Biochemist: The target is an invasion associated locus B family protein from Methylosinus: MLRARTAALFAALSGAASPATAQGRVWDYRFDAGEPPMAYLDYGVPETDDSLGGFHCAAHSGAVTVFISETDGKQKAGKAATAIFAVGETQTKIAGKLAPNEEAGVPSFEGRIAADDPIFAAMARGETLVVTIGGSKQSAPLKGVAGKVEKFVEACRKK

The starting design is an 87-residue minibinder: QSLRARFLRLQRRGLSPSGLESLFWRYQNRKYNYQRFLERARAERRQRGQRRFSPRDRREIAQLKARYLRLKSRFQRRLRQQLRRLQ

The predicted pose of the binder on its target:
């Protein structure tokens, strides 16, 4: 029996998502046919340095690098850190490290995951990606991302 | 061997020093942003039938290029340092 979930909860969440609208960030997929070829999937404002972060891979390597532009600054660059990426009930823990980001004034996060990690399929079907690194919690809406995620995964998948 | 290929080989071997992967990402992102802005500015200039960029566009192009090249230089220096240490 599906519980009677109140529309008020859903409406309150929608109101709380105002910062995403104000940021003007979009998902962007690109493929760079250099040598070696690389694929990128980024959530940011076009033509600016304003990005939550994203993913990249050497084409067909099976390995994806994850980058999150800003953390909460409570941990120093150079330290090990763990990011939790969540879409609904799908979670992936990503071991990584904090890196200097002098323009942001707080460290970035970088880590790696497999190109077949379940989080990518969840991103193609879900509504919101939530990224947690220590006390830092950020989110990106996933409306309209499915085709871009699918292209990215196919470009990164080991052959 | 290209700069990109050298970096990716270090990354695959687990030999990339702290901060180099972050610097690579930022460098690539600024390069891409510069290229997209330049393409758009060129298209708009052509649509207006002009030979030259506006002073505003010239300033923005110069700023974006300088930011990209600064990160490129930092990335190249850090990568070359690491390659020397591993010889």
């Amino acid at each position: 029996m599906l519980r009677a979930r109140t529309a008020a909860l859903f409406a309150a969440l929608s109101g709380a998502a105002s910062p995403a609208t104000a940021q003007g960030r979009v998902w962007d997929y690109r493929f760079d046919a250099g040598e070696p070829p690389m694929a990128y999937l980024d959530y940011g404002v076009p033509e600016t340095d304003d990005s939550l972060g994203g993913f990249h891979c050497a084409a067909h390597s099976g390995a994806v690098t994850v980058f999150i532009s800003e953390t909460d600054g409570k941990q120093k660059a150079g330290k090990a850190a763990t990011a939790i990426f969540a879409v609904g009930e799908t979670q992936t823990k990503i071991a990584g490290k904090l890196a200097p980001n002098e323009e942001a004034g707080v460290p970035s996060f970088e880590g790696r995951i497999a190109a077949d990690d379940p989080i990518f399929a969840a991103m193609a079907r879900g509504e919101t990606l939530v990224v947690t690194i220590g006390g830092s919690k950020q989110s990106a809406p996933l409306k309209g991302v499915a085709g871009k995620v699918e292209k990215f995964v196919e470009a990164c998948r080991k052959k | 061997q290209s700069l990109r290929a050298r970096f990716l080989r270090l990354q695959r071997r687990g030999l990339s020093p702290s901060g180099l992967e972050s610097l690579f990402w930022r460098y690539q992102n600024r390069k891409y942003n510069y290229q997209r802005f330049l393409e758009r500015a060129r298209a708009e200039r052509r649509q207006r039938g002009q030979r030259r960029f506006s002073p505003r566009d010239r300033r923005e192009i110069a700023q974006l290029k300088a930011r990209y090249l600064r990160l490129k230089s930092r990335f190249q220096r850090r990568l070359r340092q690491q390659l020397r240490r591993l010889q």

Where do they meet?

Structural biologist: The binder's helices lie across target strands bearing Met38, His56 and Phe67, bordered by acidic loops. All structures and outcomes here are computed, not measured. Each trial is compared with the parent, the best design so far.

Biochemist: The first trial changes binder serine 22 to arginine. Ser22 rests on target Phe67 and makes a backbone hydrogen bond with Glu110. Does predicted binding rise?

Structural biologist: No, it falls sharply, and no reliable pose emerges. Arginine is probably too large for this spot.

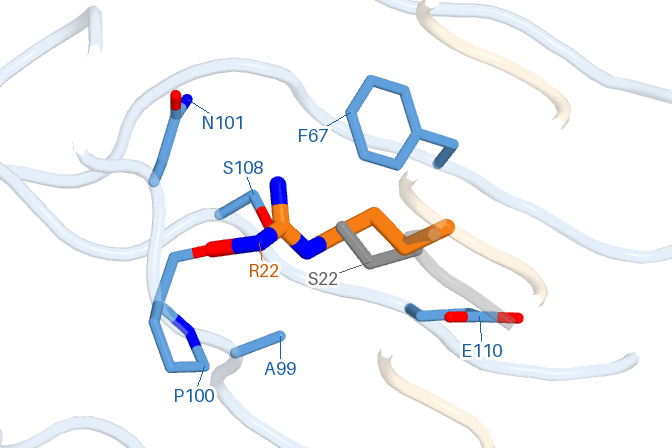
Serine 22 to arginine near target Phe67 and Glu110, with the old side chain gray, the new orange and target residues blue. Here and below, any dashes link polar atoms that lie close in one sampled model; a bond that most other predictions lack is treated as absent in the text.

Biochemist: Next are arginine 26 to glutamate and arginine 40 to lysine. Arg26 touches target Phe67 and pairs with Glu103, while Arg40 pairs with Glu47. Is modelled binding tighter or looser?

Structural biologist: Far looser, with no dependable placement. Glutamate may repel Glu103, but the two mutations cannot be separated.

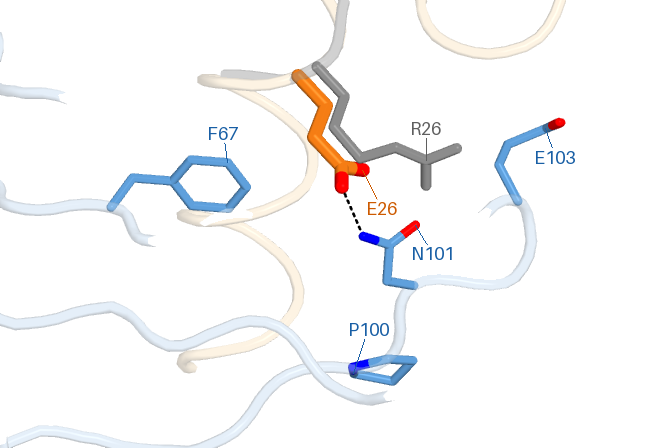
Arginine 26 to glutamate near target Phe67 and Glu103.

Biochemist: Does serine 16 to tyrosine impair binding? This loop serine only grazes target Lys97.

Structural biologist: No, predicted binding stays about the same. Tyrosine merely brushes Glu110, so it seems to add little.

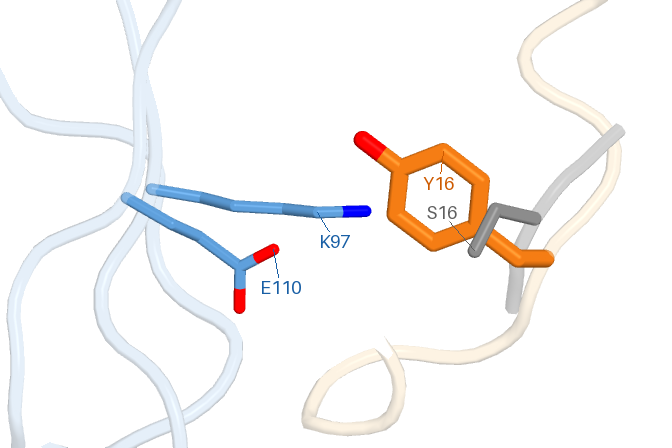
Serine 16 to tyrosine near target Lys97 and Glu110.

Biochemist: Now arginine 30 to tyrosine with arginine 40 to glutamate. Arg30 forms salt bridges with target Asp49 and Glu103, and Arg40 with Glu47. Is binding more or less avid?

Structural biologist: Much less avid in the prediction, which finds no convincing pose. Removing two positive charges and adding a negative one probably suits these acidic loops poorly, though neither mutation can be singled out.

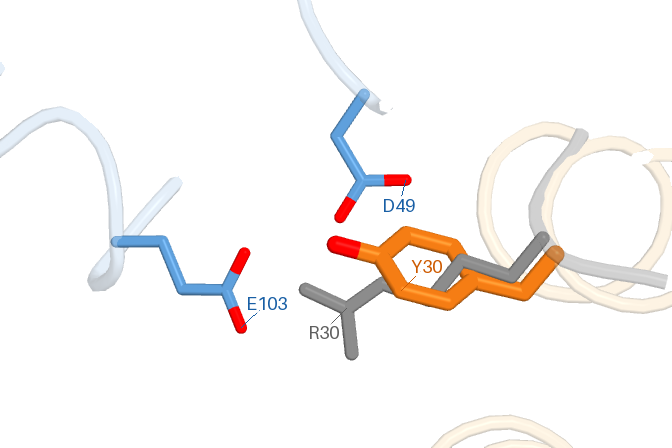
Arginine 30 to tyrosine near target Asp49 and Glu103, overlaid on the parent's pose.

Biochemist: Is leucine 8 to valine beneficial? Leu8, in the first helix, sits against target Pro36 and Met38.

Structural biologist: Yes, it is predicted to help, and this variant becomes the parent. Valine keeps both contacts, while binder Ser18 reaches Lys97, and Gly19 and Glu21 gain backbone hydrogen bonds with Glu110. The shorter side chain may let the binder settle better.

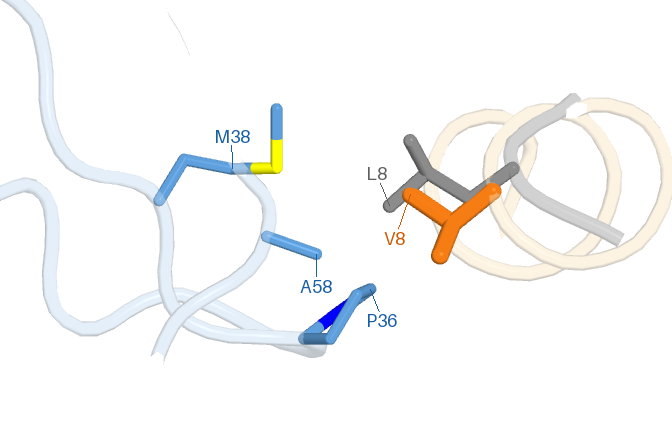
Leucine 8 to valine near target Pro36, Met38 and Ala58.

Biochemist: How does binding shift, if at all, with phenylalanine 37 to asparagine? The ring hardly touches target Glu47.

Structural biologist: The prediction shifts downward. Asparagine makes equally little contact, and binder Arg67 loses its salt bridge with Asp49. Asparagine's weak preference for helices may contribute.

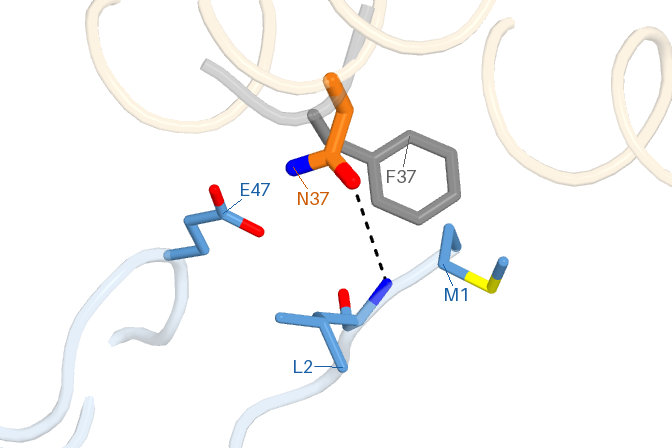
Phenylalanine 37 to asparagine near target Glu47.

Biochemist: Take arginine 4 to leucine with arginine 13 to leucine. Arg4 pairs with target Asp32 and lies against Gly34, Pro36 and Met38, whereas Arg13 has no stable partner. Does binding rise?

Structural biologist: Yes, predicted binding rises, and both mutations join Val8 in the parent. Leu4 rests on Pro36 and Met38, binder Lys31 takes over the salt bridge with Asp32, and Leu13 makes no lasting contact. Leucine plausibly suits that nonpolar patch, but the credit belongs to the pair.

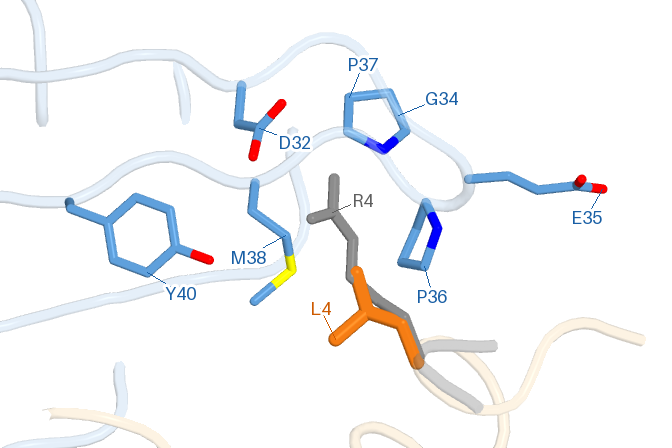
Arginine 4 to leucine near target Asp32, Pro36 and Met38.

Biochemist: In this parent, Glu21 hydrogen bonds to target His56 and touches Phe67 and Glu110. Does glutamate 21 to lysine bind more tightly or more loosely?

Structural biologist: Far more loosely, as modelled. Lysine lies against Glu110 and makes a backbone hydrogen bond with it, but loses His56. Despite Glu110's negative charge, this spot seems to prefer an acid, perhaps because His56 and target Arg112 are nearby.

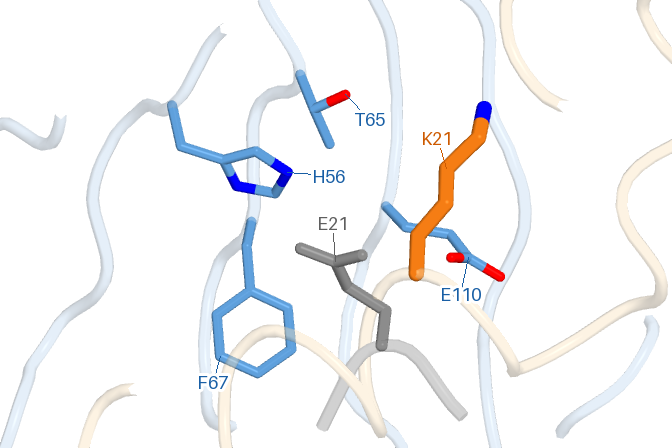
Glutamate 21 to lysine near target His56, Phe67 and Glu110.

Biochemist: Does leucine 4 to histidine with glutamate 21 to isoleucine impair binding? Leu4 covers target Pro36 and Met38, and Glu21 bonds to His56.

Structural biologist: Yes, predicted binding is severely impaired. His4 only skims its patch, Ile21 retains just the Glu110 contact, and binder Arg74 loses its salt bridge with Glu102. Either mutation could be responsible.

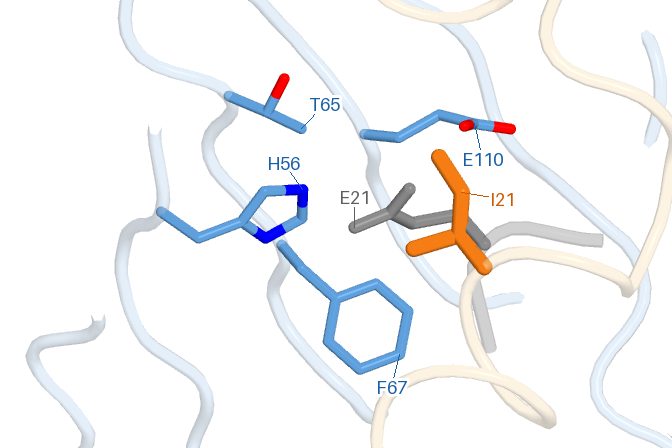
Glutamate 21 to isoleucine near target His56, Phe67 and Glu110.

Biochemist: What about serine 16 to tyrosine on the current parent, where Ser16 makes a backbone hydrogen bond with target Lys97? More or less avid?

Structural biologist: Less avid, by prediction. Tyrosine loses that bond but leans on Lys97 and Glu110 and hydrogen bonds to the latter. These contacts do not explain the decline. The mutation was neutral earlier, so its effect apparently depends on the background.

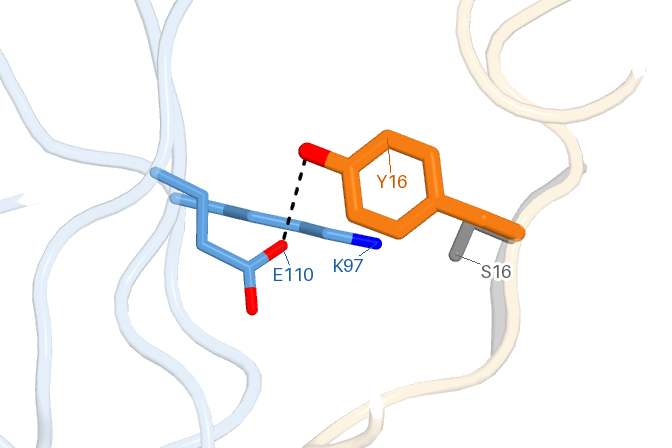
Serine 16 to tyrosine near target Lys97 and Glu110.

Biochemist: Can valine 8 to alanine be regarded as beneficial? Val8 now touches target Met38 and Ala58.

Structural biologist: No, it is predicted to be strongly detrimental. Alanine reaches only Pro36, and binder Leu4 loses Met38 too. Size probably matters here, with leucine a little large and alanine too small.

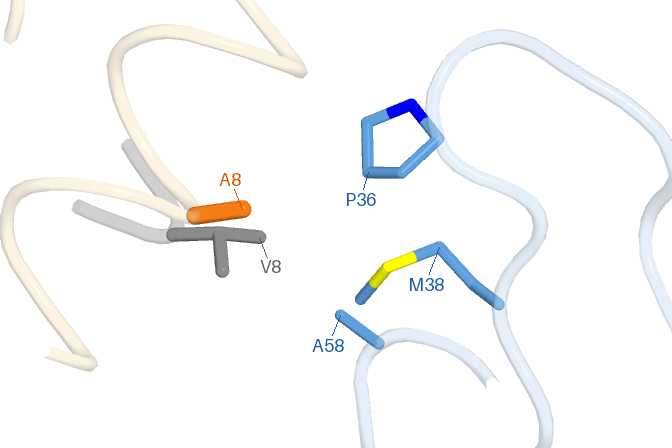
Valine 8 to alanine near target Pro36, Met38 and Ala58.

Biochemist: How does binding shift with leucine 4 to glutamine? Leu4 lies on target Pro36 and Met38.

Structural biologist: Downward, in the prediction. Like histidine, glutamine makes only glancing contact, and binder Lys31 loses its pairing with Asp32. This single mutation suggests that the patch prefers a hydrophobic partner.

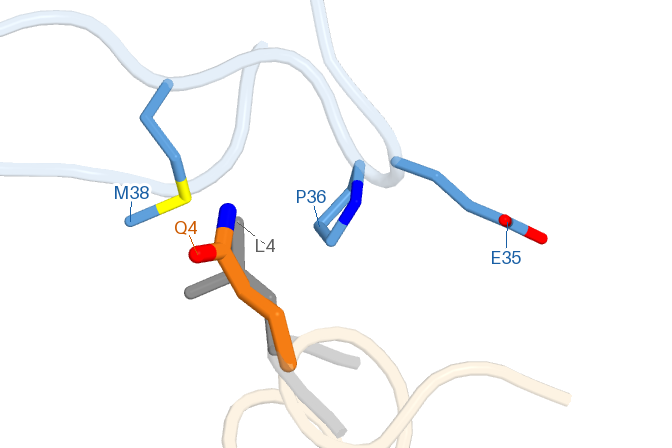
Leucine 4 to glutamine near target Glu35, Pro36 and Met38.

Biochemist: Does binding rise after glutamate 21 to arginine? Glu21 still contacts target His56, Phe67 and Glu110.

Structural biologist: No, predicted binding falls steeply, leaving no trustworthy pose. As with lysine, a long positive side chain seems unsuited to the surroundings of His56 and Arg112.

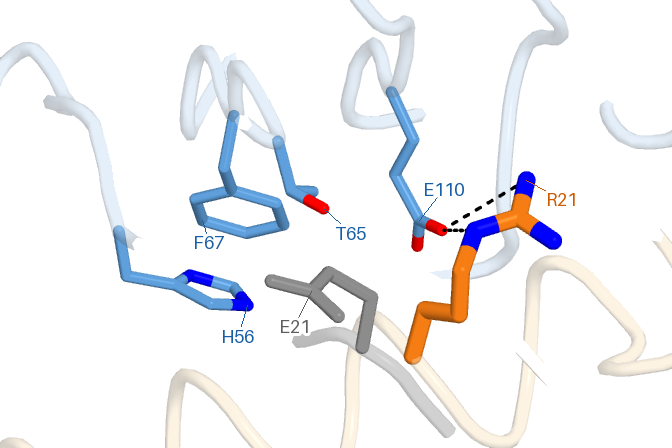
Glutamate 21 to arginine near target His56, Phe67 and Glu110.

Biochemist: Next is phenylalanine 37 to leucine. In this parent, Phe37 has no consistent target contact. Tighter or looser?

Structural biologist: Far tighter, as modelled, so Leu37 enters the parent. It nestles against target Glu47. Elsewhere, binder Val8 regains Pro36 and Gln11 bonds to Thr65, though Glu21 loses its bond to His56. Leucine favors helices and may fit Glu47's carbon chain better than phenylalanine or asparagine, but one contact hardly explains so large a gain.

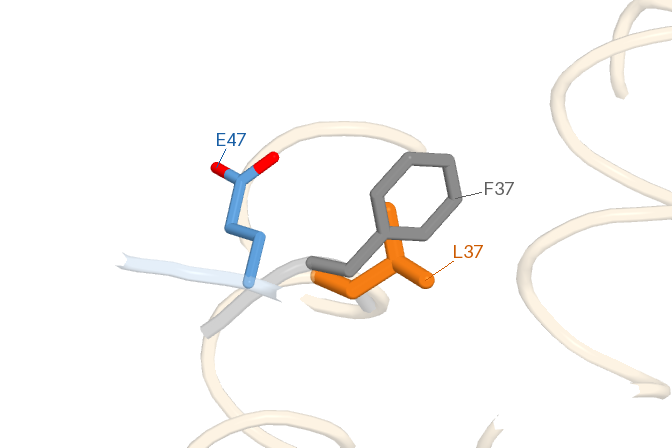
Phenylalanine 37 to leucine near target Glu47, with the earlier binder overlaid on the variant's pose.

Biochemist: Does glutamine 28 to serine with glutamate 60 to arginine impair binding? Gln28 rests on target Tyr40, and Glu60 has no regular partner.

Structural biologist: No, predicted binding is essentially unchanged, and the parent stays. Ser28 keeps Tyr40 and adds a backbone hydrogen bond with target Arg30, while Arg60 pairs with Glu47. Binder Arg40 already serves that acid, so another partner may add little, or the two mutations may offset each other.

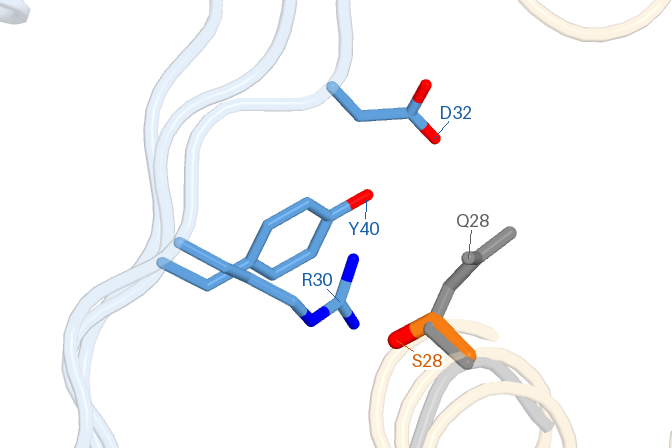
Glutamine 28 to serine near target Arg30, Asp32 and Tyr40.

Biochemist: Which design is best overall?

Structural biologist: The one carrying Leu4, Val8, Leu13 and Leu37, predicted to bind far better than the start and with a confident pose: QSLLARFVRLQRLGLSPSGLESLFWRYQNRKYNYQRLLERARAERRQRGQRRFSPRDRREIAQLKARYLRLKSRFQRRLRQQLRRLQ

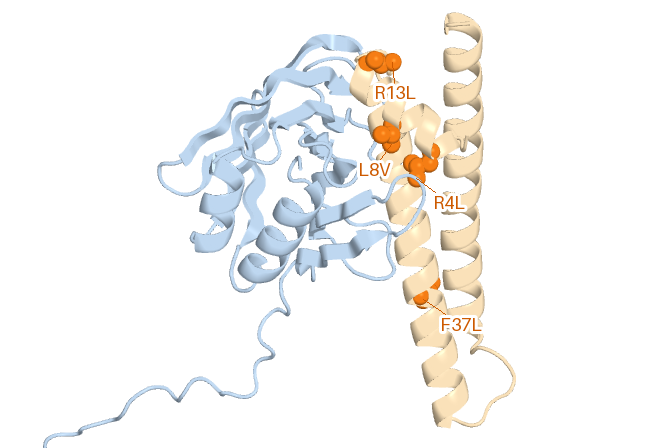
The final complex, with the target pale blue, the binder pale orange and the changed side chains as orange spheres.

Biochemist: What does this target want from a binder?

Structural biologist: The predictions favor well-sized hydrophobic side chains: Leu4 and Val8 over target Pro36 and Met38, and Leu37 against Glu47. Near target Phe67, they favor a small Ser22 and an acidic Glu21, which pairs with Arg112 in the final model. Binder arginines 26, 30, 40, 67 and 74 meet the acidic loops, although none was mutated alone. Binder Phe24, Trp25 and Tyr32 cover the strands but remain untested.

The predictions argue against polar residues at binder position 4, alanine at 8, tyrosine at 16, positive charge at 21, arginine at 22, asparagine at 37, and acids facing the acidic loops.